How can a small protein grip a strand whose backbone offers hydrogen bonds, but whose side chains mix acids with aliphatic and aromatic groups? That is the problem posed by this site on general stress protein 26 from Nitrosospira.

The target, possibly one domain of the protein: MQIEEQHDAALKKVAEMVGDTKFAMLTIMERDGTLRSRPMSTMQLDADGNLWFFTSQSSLKFVEGQRQWQVNLCYVRTDKQDCLSISGSAQFVHDNEKMKDLWTPEIKSWFPNGLDDPDLTLLKVSIVEAEYWDGPR

The starting minibinder, 80 residues long: SPPPKVSAVPANDPDAPPGWPSTRVTLEEPYSRVKKQRILSLLRAGDLEGAREVAERVLRRAPKELGEAVVREAIEAYLQ

Folding the sequences together gives this model.
Amino acid sequence: MQIEEQHDAALKKVAEMVGDTKFAMLTIMERDGTLRSRPMSTMQLDADGNLWFFTSQSSLKFVEGQRQWQVNLCYVRTDKQDCLSISGSAQFVHDNEKMKDLWTPEIKSWFPNGLDDPDLTLLKVSIVEAEYWDGPR
Amino acid sequence: SPPPKVSAVPANDPDAPPGWPSTRVTLEEPYSRVKKQRILSLLRAGDLEGAREVAERVLRRAPKELGEAVVREAIEAYLQ
């Protein structure tokens, strides 16, 4: 997981929570109008406030007729009793150089054909707003 | 490239559980783009009540200057 430096203190807190959490729950509105959530491994939070994930484009059943979708990502740290809700704009990005940059051997368990898989792509989530709770004090 | 413009405020939601304060973080450029487009699309569809509700939420939840600019710019785009 690549967490690029954030200069704003509140974004540093978001980056800490993202970087400390193995899986996020990604919620999308699917083609049948249902909100559905699935676990996703965060590969990067970049300096522009984008979150990057490997995905299979066929497995994310976004409503059709669009190239960007509103989504939610939820990160929960049960041991620290805190949580993070991210509202973002998602799009598919097929970029072989970016995929090579983000690839780790651990991803092969989910994508056995690796970077040669024609269904493998990136989901980019541009953070629009986030809310975090630091837990009871 | 320059870092994104960000604002962060305590979220004093009166319906939130006591003793569980939150912080709301806004990335201003993508926030403006998404909220302007939502308001504009509702106006163009003739859903004036929906557009009003989104605009009021933006004005209540976003930093003051950002929220006012978002609503103003969406209305200006509709009137063109």
């Amino acid at each position: 997981m690549q967490i690029e430096e954030q200069h704003d203190a509140a974004l540093k807190k978001v980056a800490e929570m993202v970087g400390d959490t193995k899986f996020a729950m990604l919620t999308i509105m699917e083609r049948d109008g249902t909100l559905r959530s699935r676990p996703m491994s965060t590969m990067q939070l970049d300096a522009d406030g984008n979150l990057w994930f490997f995905t299979s484009q066929s497995s994310l059943k976004f409503v059709e007729g669009q190239r960007q979708w509103q989504v939610n990502l939820c990160y929960v740290r049960t041991d620290k009793q805190d949580c993070l809700s991210i509202s973002g704009s998602a799009q598919f990005v097929h970029d072989n150089e970016k995929m090579k940059d983000l690839w780790t051997p651990e991803i092969k368990s989910w994508f056995p054909n690796g970077l040669d898989d024609p269904d493998l792509t990136l989901l980019k989530v541009s953070i629009v707003e986030a809310e975090y709770w630091d837990g009871p004090r | 490239s320059p870092p994104p413009k960000v604002s962060a405020v305590p979220a004093n939601d009166p319906d939130a559980p006591p003793g569980w304060p939150s912080t709301r973080v806004t990335l201003e450029e993508p926030y403006s783009r998404v909220k302007k487009q939502r308001i504009l699309s509702l106006l163009r569809a003739g859903d004036l009540e929906g557009a009003r509700e989104v605009a009021e939420r933006v004005l209540r939840r976003a930093p003051k200057e950002l929220g006012e600019a978002v609503v103003r710019e969406a209305i200006e785009a509709y009137l063109q």

Every structure and every effect on binding here is computed, not measured. At the start, the binder's second strand pairs with target Val128, Ala130 and Tyr132. Each candidate changes binder residues in the parent sequence, the best design so far.

## Candidate 1

What follows from alanine 8 to glutamate, alanine 11 to leucine, leucine 27 to phenylalanine and proline 30 to isoleucine? The alanines graze the target, Leu27 meets its Ile127 and Val128, and Pro30 rests on its Val128.

Prediction: Predicted affinity falls, and no reliable pose emerges. Phenylalanine may crowd the paired strand's end.

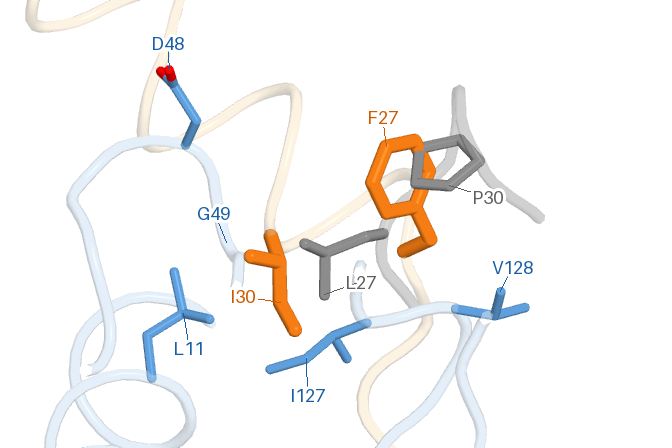
Leucine 27 to phenylalanine and proline 30 to isoleucine, old side chains gray and new orange, with target Ile127 and Val128 in blue. Here and below, any dashes link polar atoms that lie close in one sampled model; the text counts only contacts that most of the models share.

## Candidate 2

What about glycine 19 to threonine, tryptophan 20 to threonine, threonine 26 to isoleucine and proline 30 to valine? Loop residue Trp20 covers target Trp133, Gly135 and Pro136, Pro30 meets target Val128, and the others make glancing contact.

Prediction: Predicted affinity falls, leaving the binder's placement uncertain. Losing the broad tryptophan ring plausibly contributes.

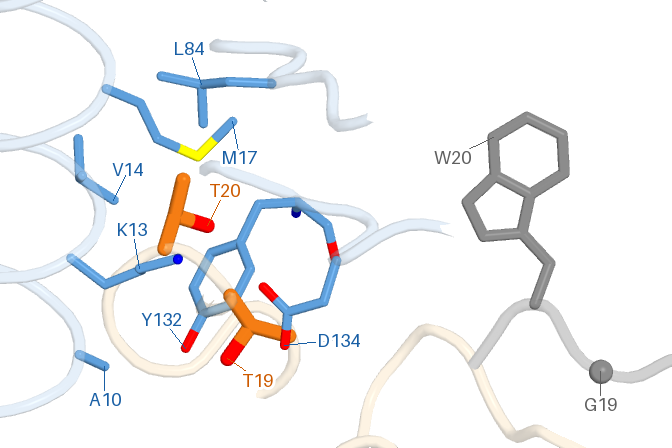
Tryptophan 20 to threonine and glycine 19 to threonine, overlaid on the parent pose, with target Tyr132 and Asp134.

## Candidate 3

How do proline 2 to histidine, tryptophan 20 to tyrosine, valine 25 to isoleucine and threonine 26 to lysine fare? Strand residue Val25 nestles against target Ala10 and Tyr132, Trp20 covers target Trp133, and the others hardly engage.

Prediction: Predicted affinity falls sharply. Without a dependable pose, the cause stays open.

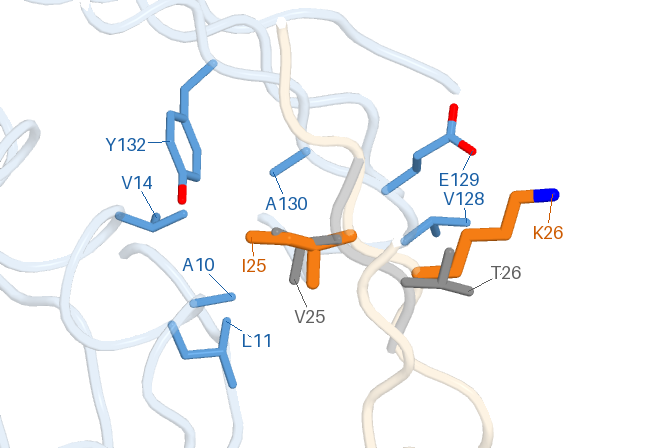
Valine 25 to isoleucine and threonine 26 to lysine, with target Ala10, Glu129 and Tyr132.

## Candidate 4

What comes of proline 2 to tyrosine and tyrosine 31 to methionine? Pro2 brushes target Asp48, while Tyr31, in the first helix, leans on target Val128.

Prediction: There is a large fall in predicted affinity, and no settled pose. Flexible methionine may be a poor substitute for the ring.

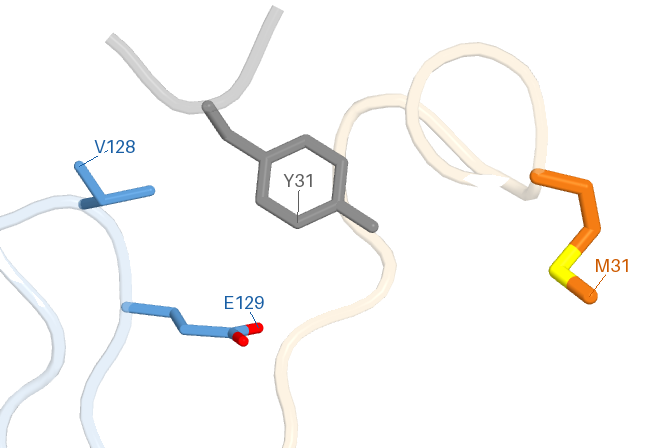
Tyrosine 31 to methionine, overlaid on the parent pose, with target Val128 and Glu129.

## Candidate 5

What about threonine 23 to valine, tyrosine 31 to isoleucine, glycine 67 to alanine and glutamate 68 to lysine? Thr23 pairs with target Tyr132, Tyr31 meets target Val128, and the third-helix pair has no lasting target contact.

Prediction: Predicted affinity falls, with docking unresolved. Removing Tyr31 is again a suspect.

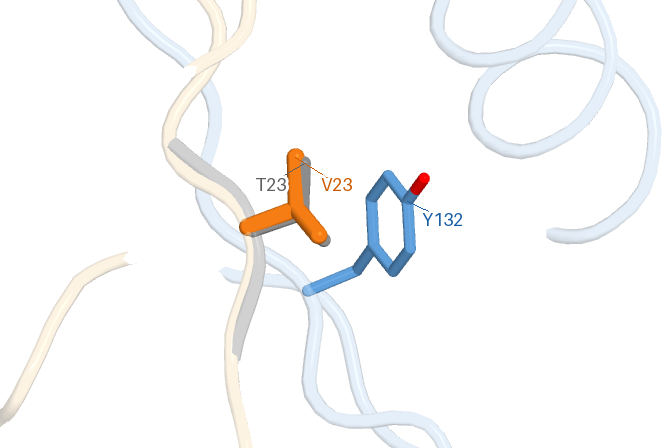
Threonine 23 to valine, with target Tyr132.

## Candidate 6

What do serine 1 to phenylalanine and alanine 8 to leucine do? Ser1 hydrogen-bonds to target Asp48, and first-strand Ala8 skims target Ala10.

Prediction: Predicted affinity falls steeply, and no pose is trustworthy. The lost hydroxyl or the added bulk could be responsible.

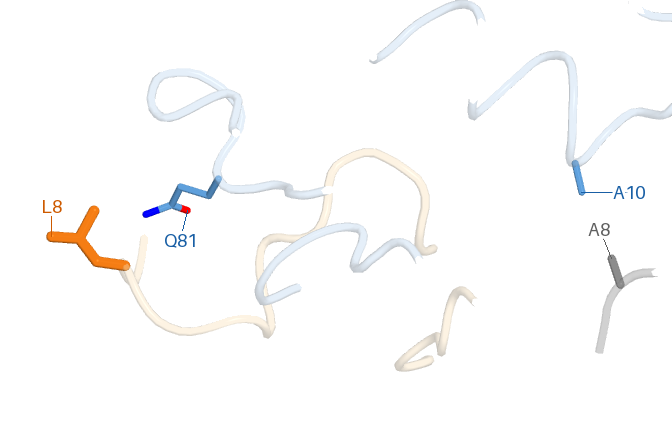
Alanine 8 to leucine, overlaid on the parent pose, with target Ala10 and Gln81.

## Candidate 7

How do arginine 24 to valine and arginine 61 to valine fare? Strand residue Arg24 lightly touches target Glu129 through Glu131, and second-helix Arg61 has no consistent target partner.

Prediction: Predicted affinity holds about level, so the parent sequence stays. Val24 settles against target Glu131, and gains and losses elsewhere may cancel.

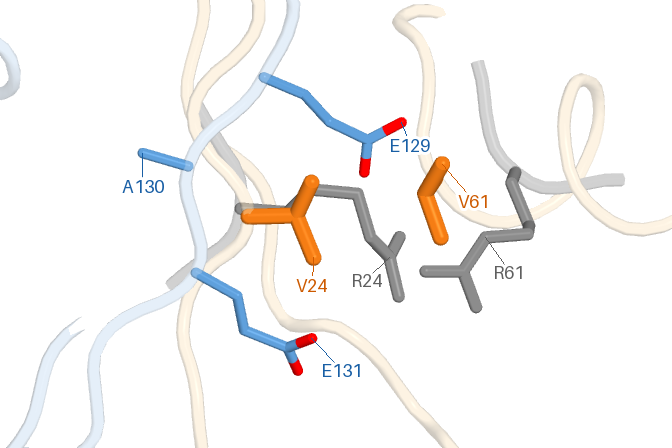
Arginine 24 to valine and arginine 61 to valine, with target Glu129 and Glu131.

## Candidate 8

What follows from proline 3 to asparagine, alanine 8 to methionine, threonine 23 to phenylalanine and proline 30 to valine? The old residues touch target His7, Ala10 (faintly), Tyr132 and Val128, respectively.

Prediction: Predicted affinity falls, with no clear placement. Replacing the prolines may loosen the binder.

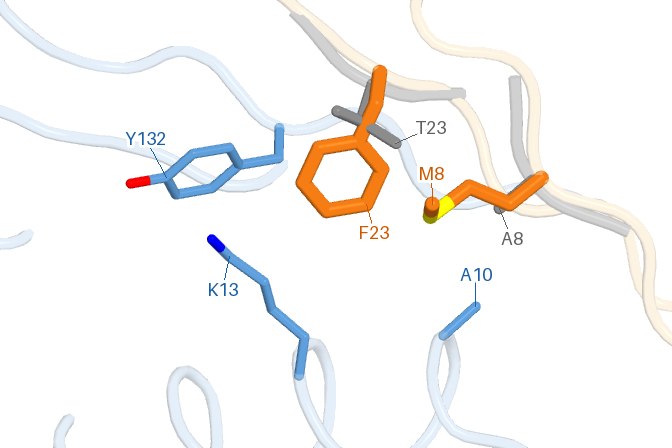
Threonine 23 to phenylalanine and alanine 8 to methionine, with target Ala10 and Tyr132.

## Candidate 9

What about alanine 11 to serine, proline 21 to arginine, leucine 27 to proline and proline 30 to glutamate? The first two only skim the target, while Leu27 bonds to the backbone of target Val128, where Pro30 also rests.

Prediction: Predicted affinity falls, and the pose is uncertain. Proline lacks an amide hydrogen, so Pro27 probably disrupts strand pairing.

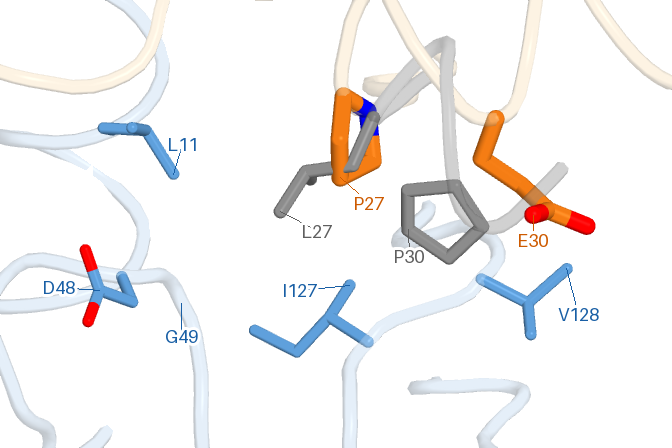
Leucine 27 to proline and proline 30 to glutamate, with target Ile127 and Val128.

## Candidate 10

What comes of proline 4 to lysine and tyrosine 31 to glutamine? Pro4 lies against target Asp48, and Tyr31 against target Val128.

Prediction: Predicted affinity falls a long way, without a credible pose. Every replacement of Tyr31 accompanies a fall, suggesting the ring matters, though none is tested alone.

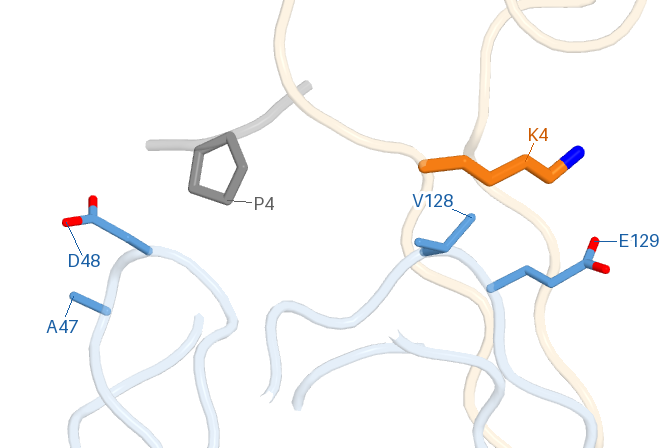
Proline 4 to lysine, overlaid on the parent pose, with target Ala47 and Asp48.

## Candidate 11

What do threonine 23 to valine and threonine 26 to phenylalanine do? On the second strand, Thr23 pairs with target Tyr132, and Thr26 grazes target Val128 and Glu129.

Prediction: Predicted affinity rises sharply, and this becomes the parent sequence. Val23 keeps the pairing, Phe26 lies against target Glu129, and binder Arg24 gains a salt bridge to target Glu131. Both new residues suit a strand and may bury more nonpolar surface.

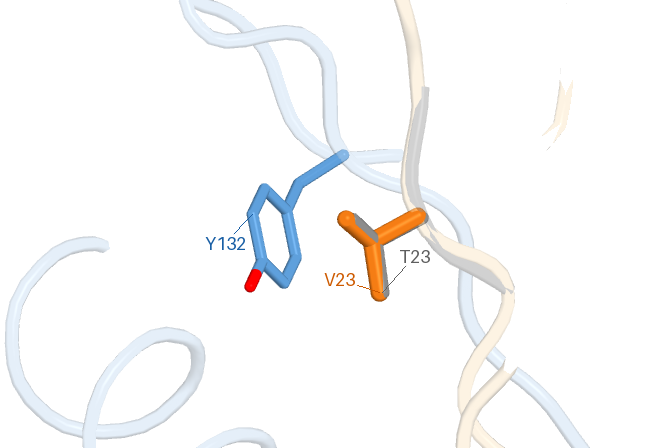
Threonine 23 to valine, with target Tyr132.

## Candidate 12

How do alanine 11 to isoleucine and lysine 35 to arginine fare? Loop residue Ala11 brushes target Glu131, and first-helix Lys35 forms a salt bridge with target Glu129.

Prediction: Predicted affinity falls. Arg35 keeps the bridge, while Ile11 presses on target Glu131, perhaps displacing binder Ser22, which loses its hydrogen bond there.

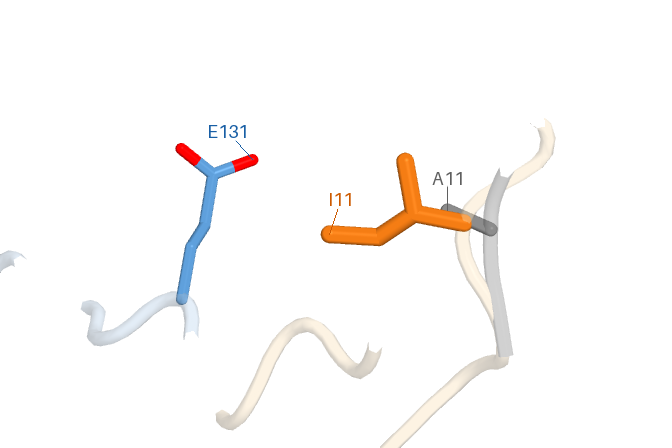
Alanine 11 to isoleucine, with target Glu131.

## Candidate 13

What about proline 3 to asparagine, proline 4 to arginine, serine 22 to tyrosine and lysine 35 to histidine? Their target partners include His7, Asp48, Glu131 and Glu129, respectively.

Prediction: The result is a fall in predicted affinity. Arg4 and Tyr22 keep their partners, but Asn3 lets go, and binder His35 and Arg24 lack the earlier salt bridges. Poorer charge pairing may contribute.

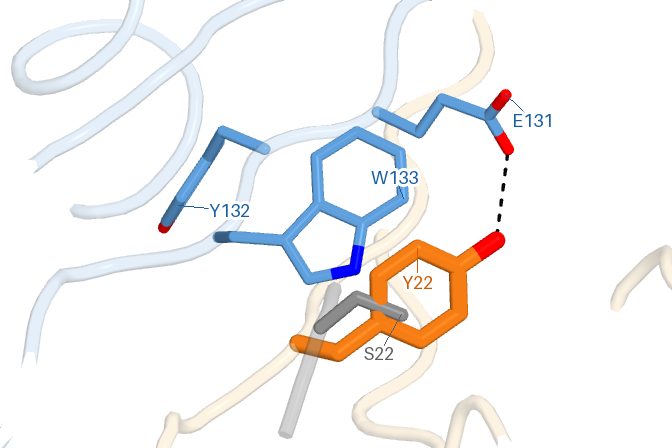
Serine 22 to tyrosine, with target Glu131 and Trp133.

## Candidate 14

What follows from valine 23 to threonine and phenylalanine 26 to valine? Val23 pairs with target Tyr132, and Phe26 covers target Glu129.

Prediction: Predicted affinity falls heavily. Thr23 still pairs, but Val26 scarcely reaches the target, and binder Arg24 loses its salt bridge. This points toward the phenylalanine ring, although the two changes are not separated.

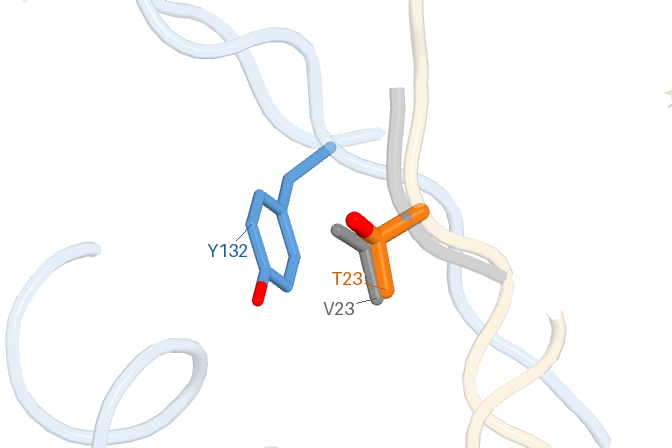
Valine 23 to threonine, with target Tyr132.

## Candidate 15

What comes of proline 21 to lysine and leucine 27 to valine? At opposite ends of the paired stretch, Pro21 skims target Tyr132 through Asp134, and Leu27 meets target Ile127 and Val128.

Prediction: Predicted affinity rises, and both changes carry forward. Lys21 bonds backbone to backbone with target Asp134, while Val27 preserves leucine's contacts. Dropping proline and adding strand-favoring valine may make the pairing more regular.

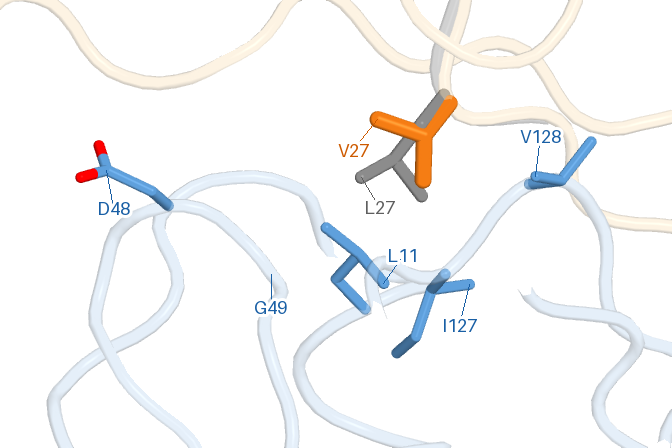
Leucine 27 to valine, with target Ile127 and Val128.

## Candidate 16

How do valine 9 to isoleucine, glutamate 29 to glycine, proline 30 to glutamate and alanine 77 to glutamate fare? Only Pro30, in the first helix, steadily touches the target, at Val128.

Prediction: A rise in predicted affinity makes this the parent sequence. Glu30 hydrogen-bonds to target Ser89 and lies along target Ser126 and Val128, while binder Arg33 bonds to target Gln68. Glutamate's reach may help here, where the Pro27 of candidate 9 is absent, but the other changes could contribute.

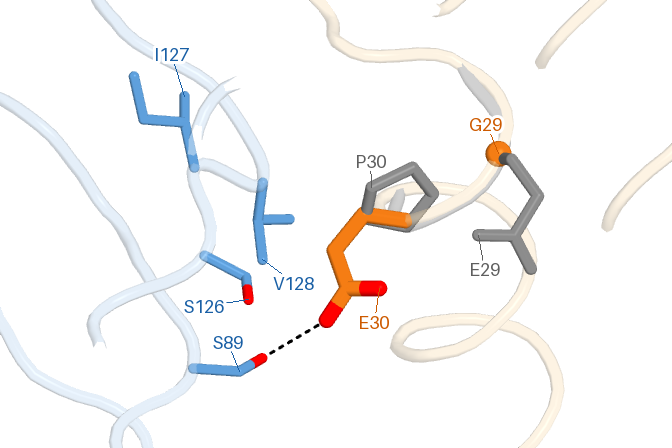
Proline 30 to glutamate and glutamate 29 to glycine, with target Ser89, Ser126 and Val128.

## Candidate 17

What about tryptophan 20 to tyrosine, lysine 21 to tyrosine, serine 22 to tyrosine and valine 25 to isoleucine? Trp20 spans target Cys83 and Trp133 through Pro136, and the others bond to target Asp134, Glu131 and Ala130, respectively.

Prediction: Predicted affinity falls. Most contacts survive, but Tyr20 misses target Cys83 and binder Arg24 releases target Glu131. Either loss might matter.

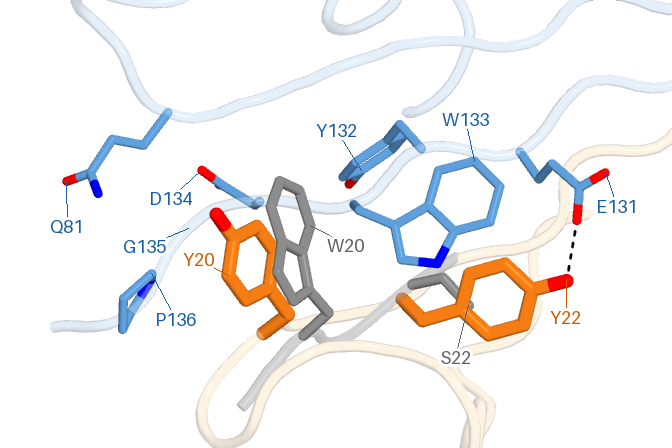
Tryptophan 20 to tyrosine and serine 22 to tyrosine, with target Glu131, Trp133 and Pro136.

## Candidate 18

What do aspartate 13 to valine and tryptophan 20 to serine do? In the binder's loop, Asp13 grazes target Trp133, part of the patch Trp20 covers.

Prediction: Predicted affinity falls. Both new residues make only faint contact, and serine is probably too small to cover the patch.

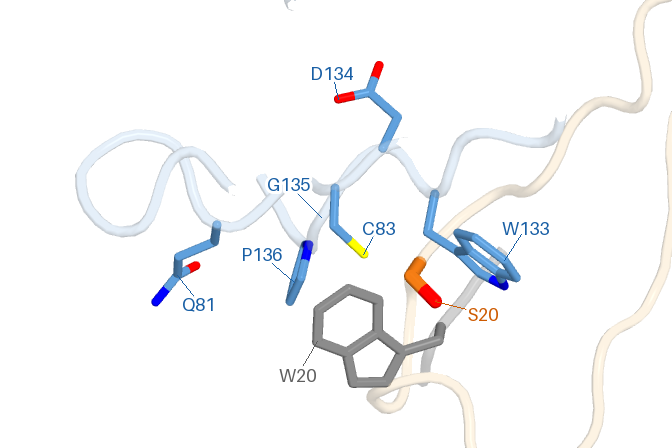
Tryptophan 20 to serine, with target Cys83, Trp133 and Pro136.

## Candidate 19

What follows from lysine 21 to arginine and isoleucine 75 to leucine? Lys21 pairs with target Asp134, and third-helix Ile75 has no regular target contact.

Prediction: Predicted affinity is essentially unchanged, and the parent sequence stays. Arg21 keeps the backbone bond, which presumably makes either side chain acceptable.

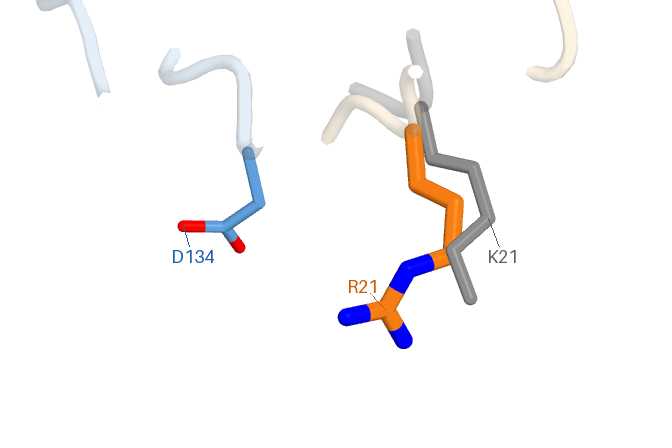
Lysine 21 to arginine, with target Asp134.

## What does this target want?

The best design is candidate 16, which includes the changes from candidates 11 and 15 and far exceeds the start in predicted affinity: SPPPKVSAIPANDPDAPPGWKSVRVFVEGEYSRVKKQRILSLLRAGDLEGAREVAERVLRRAPKELGEAVVREAIEEYLQ

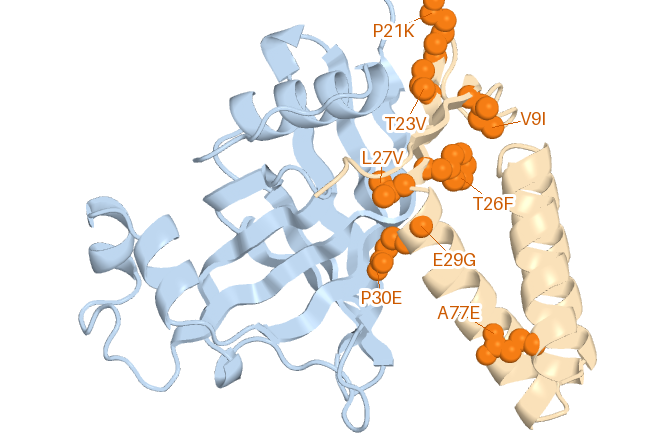
The final complex, target pale blue and binder pale orange, with side chains that differ from the start as orange spheres.

The predictions favor a binder strand whose positions 21, 23, 25 and 27 pair with the backbone of target Asp134, Tyr132, Ala130 and Val128. Lysine or arginine suits position 21, and valine suits the other three. Between them, Ser22 and Arg24 offer polar partners to target Glu131, and Phe26 covers target Glu129.

Flanking that strand, the favored binder keeps a broad Trp20 against target Trp133 through Pro136, an aromatic Tyr31 on target Val128, and Glu30 reaching target Ser89. The predictions argue against proline within the paired strand, smaller residues at 20 or 26, replacing Tyr31, and disturbing the salt bridges to the target's glutamates. Because every candidate combines changes, each single-position preference remains an inference.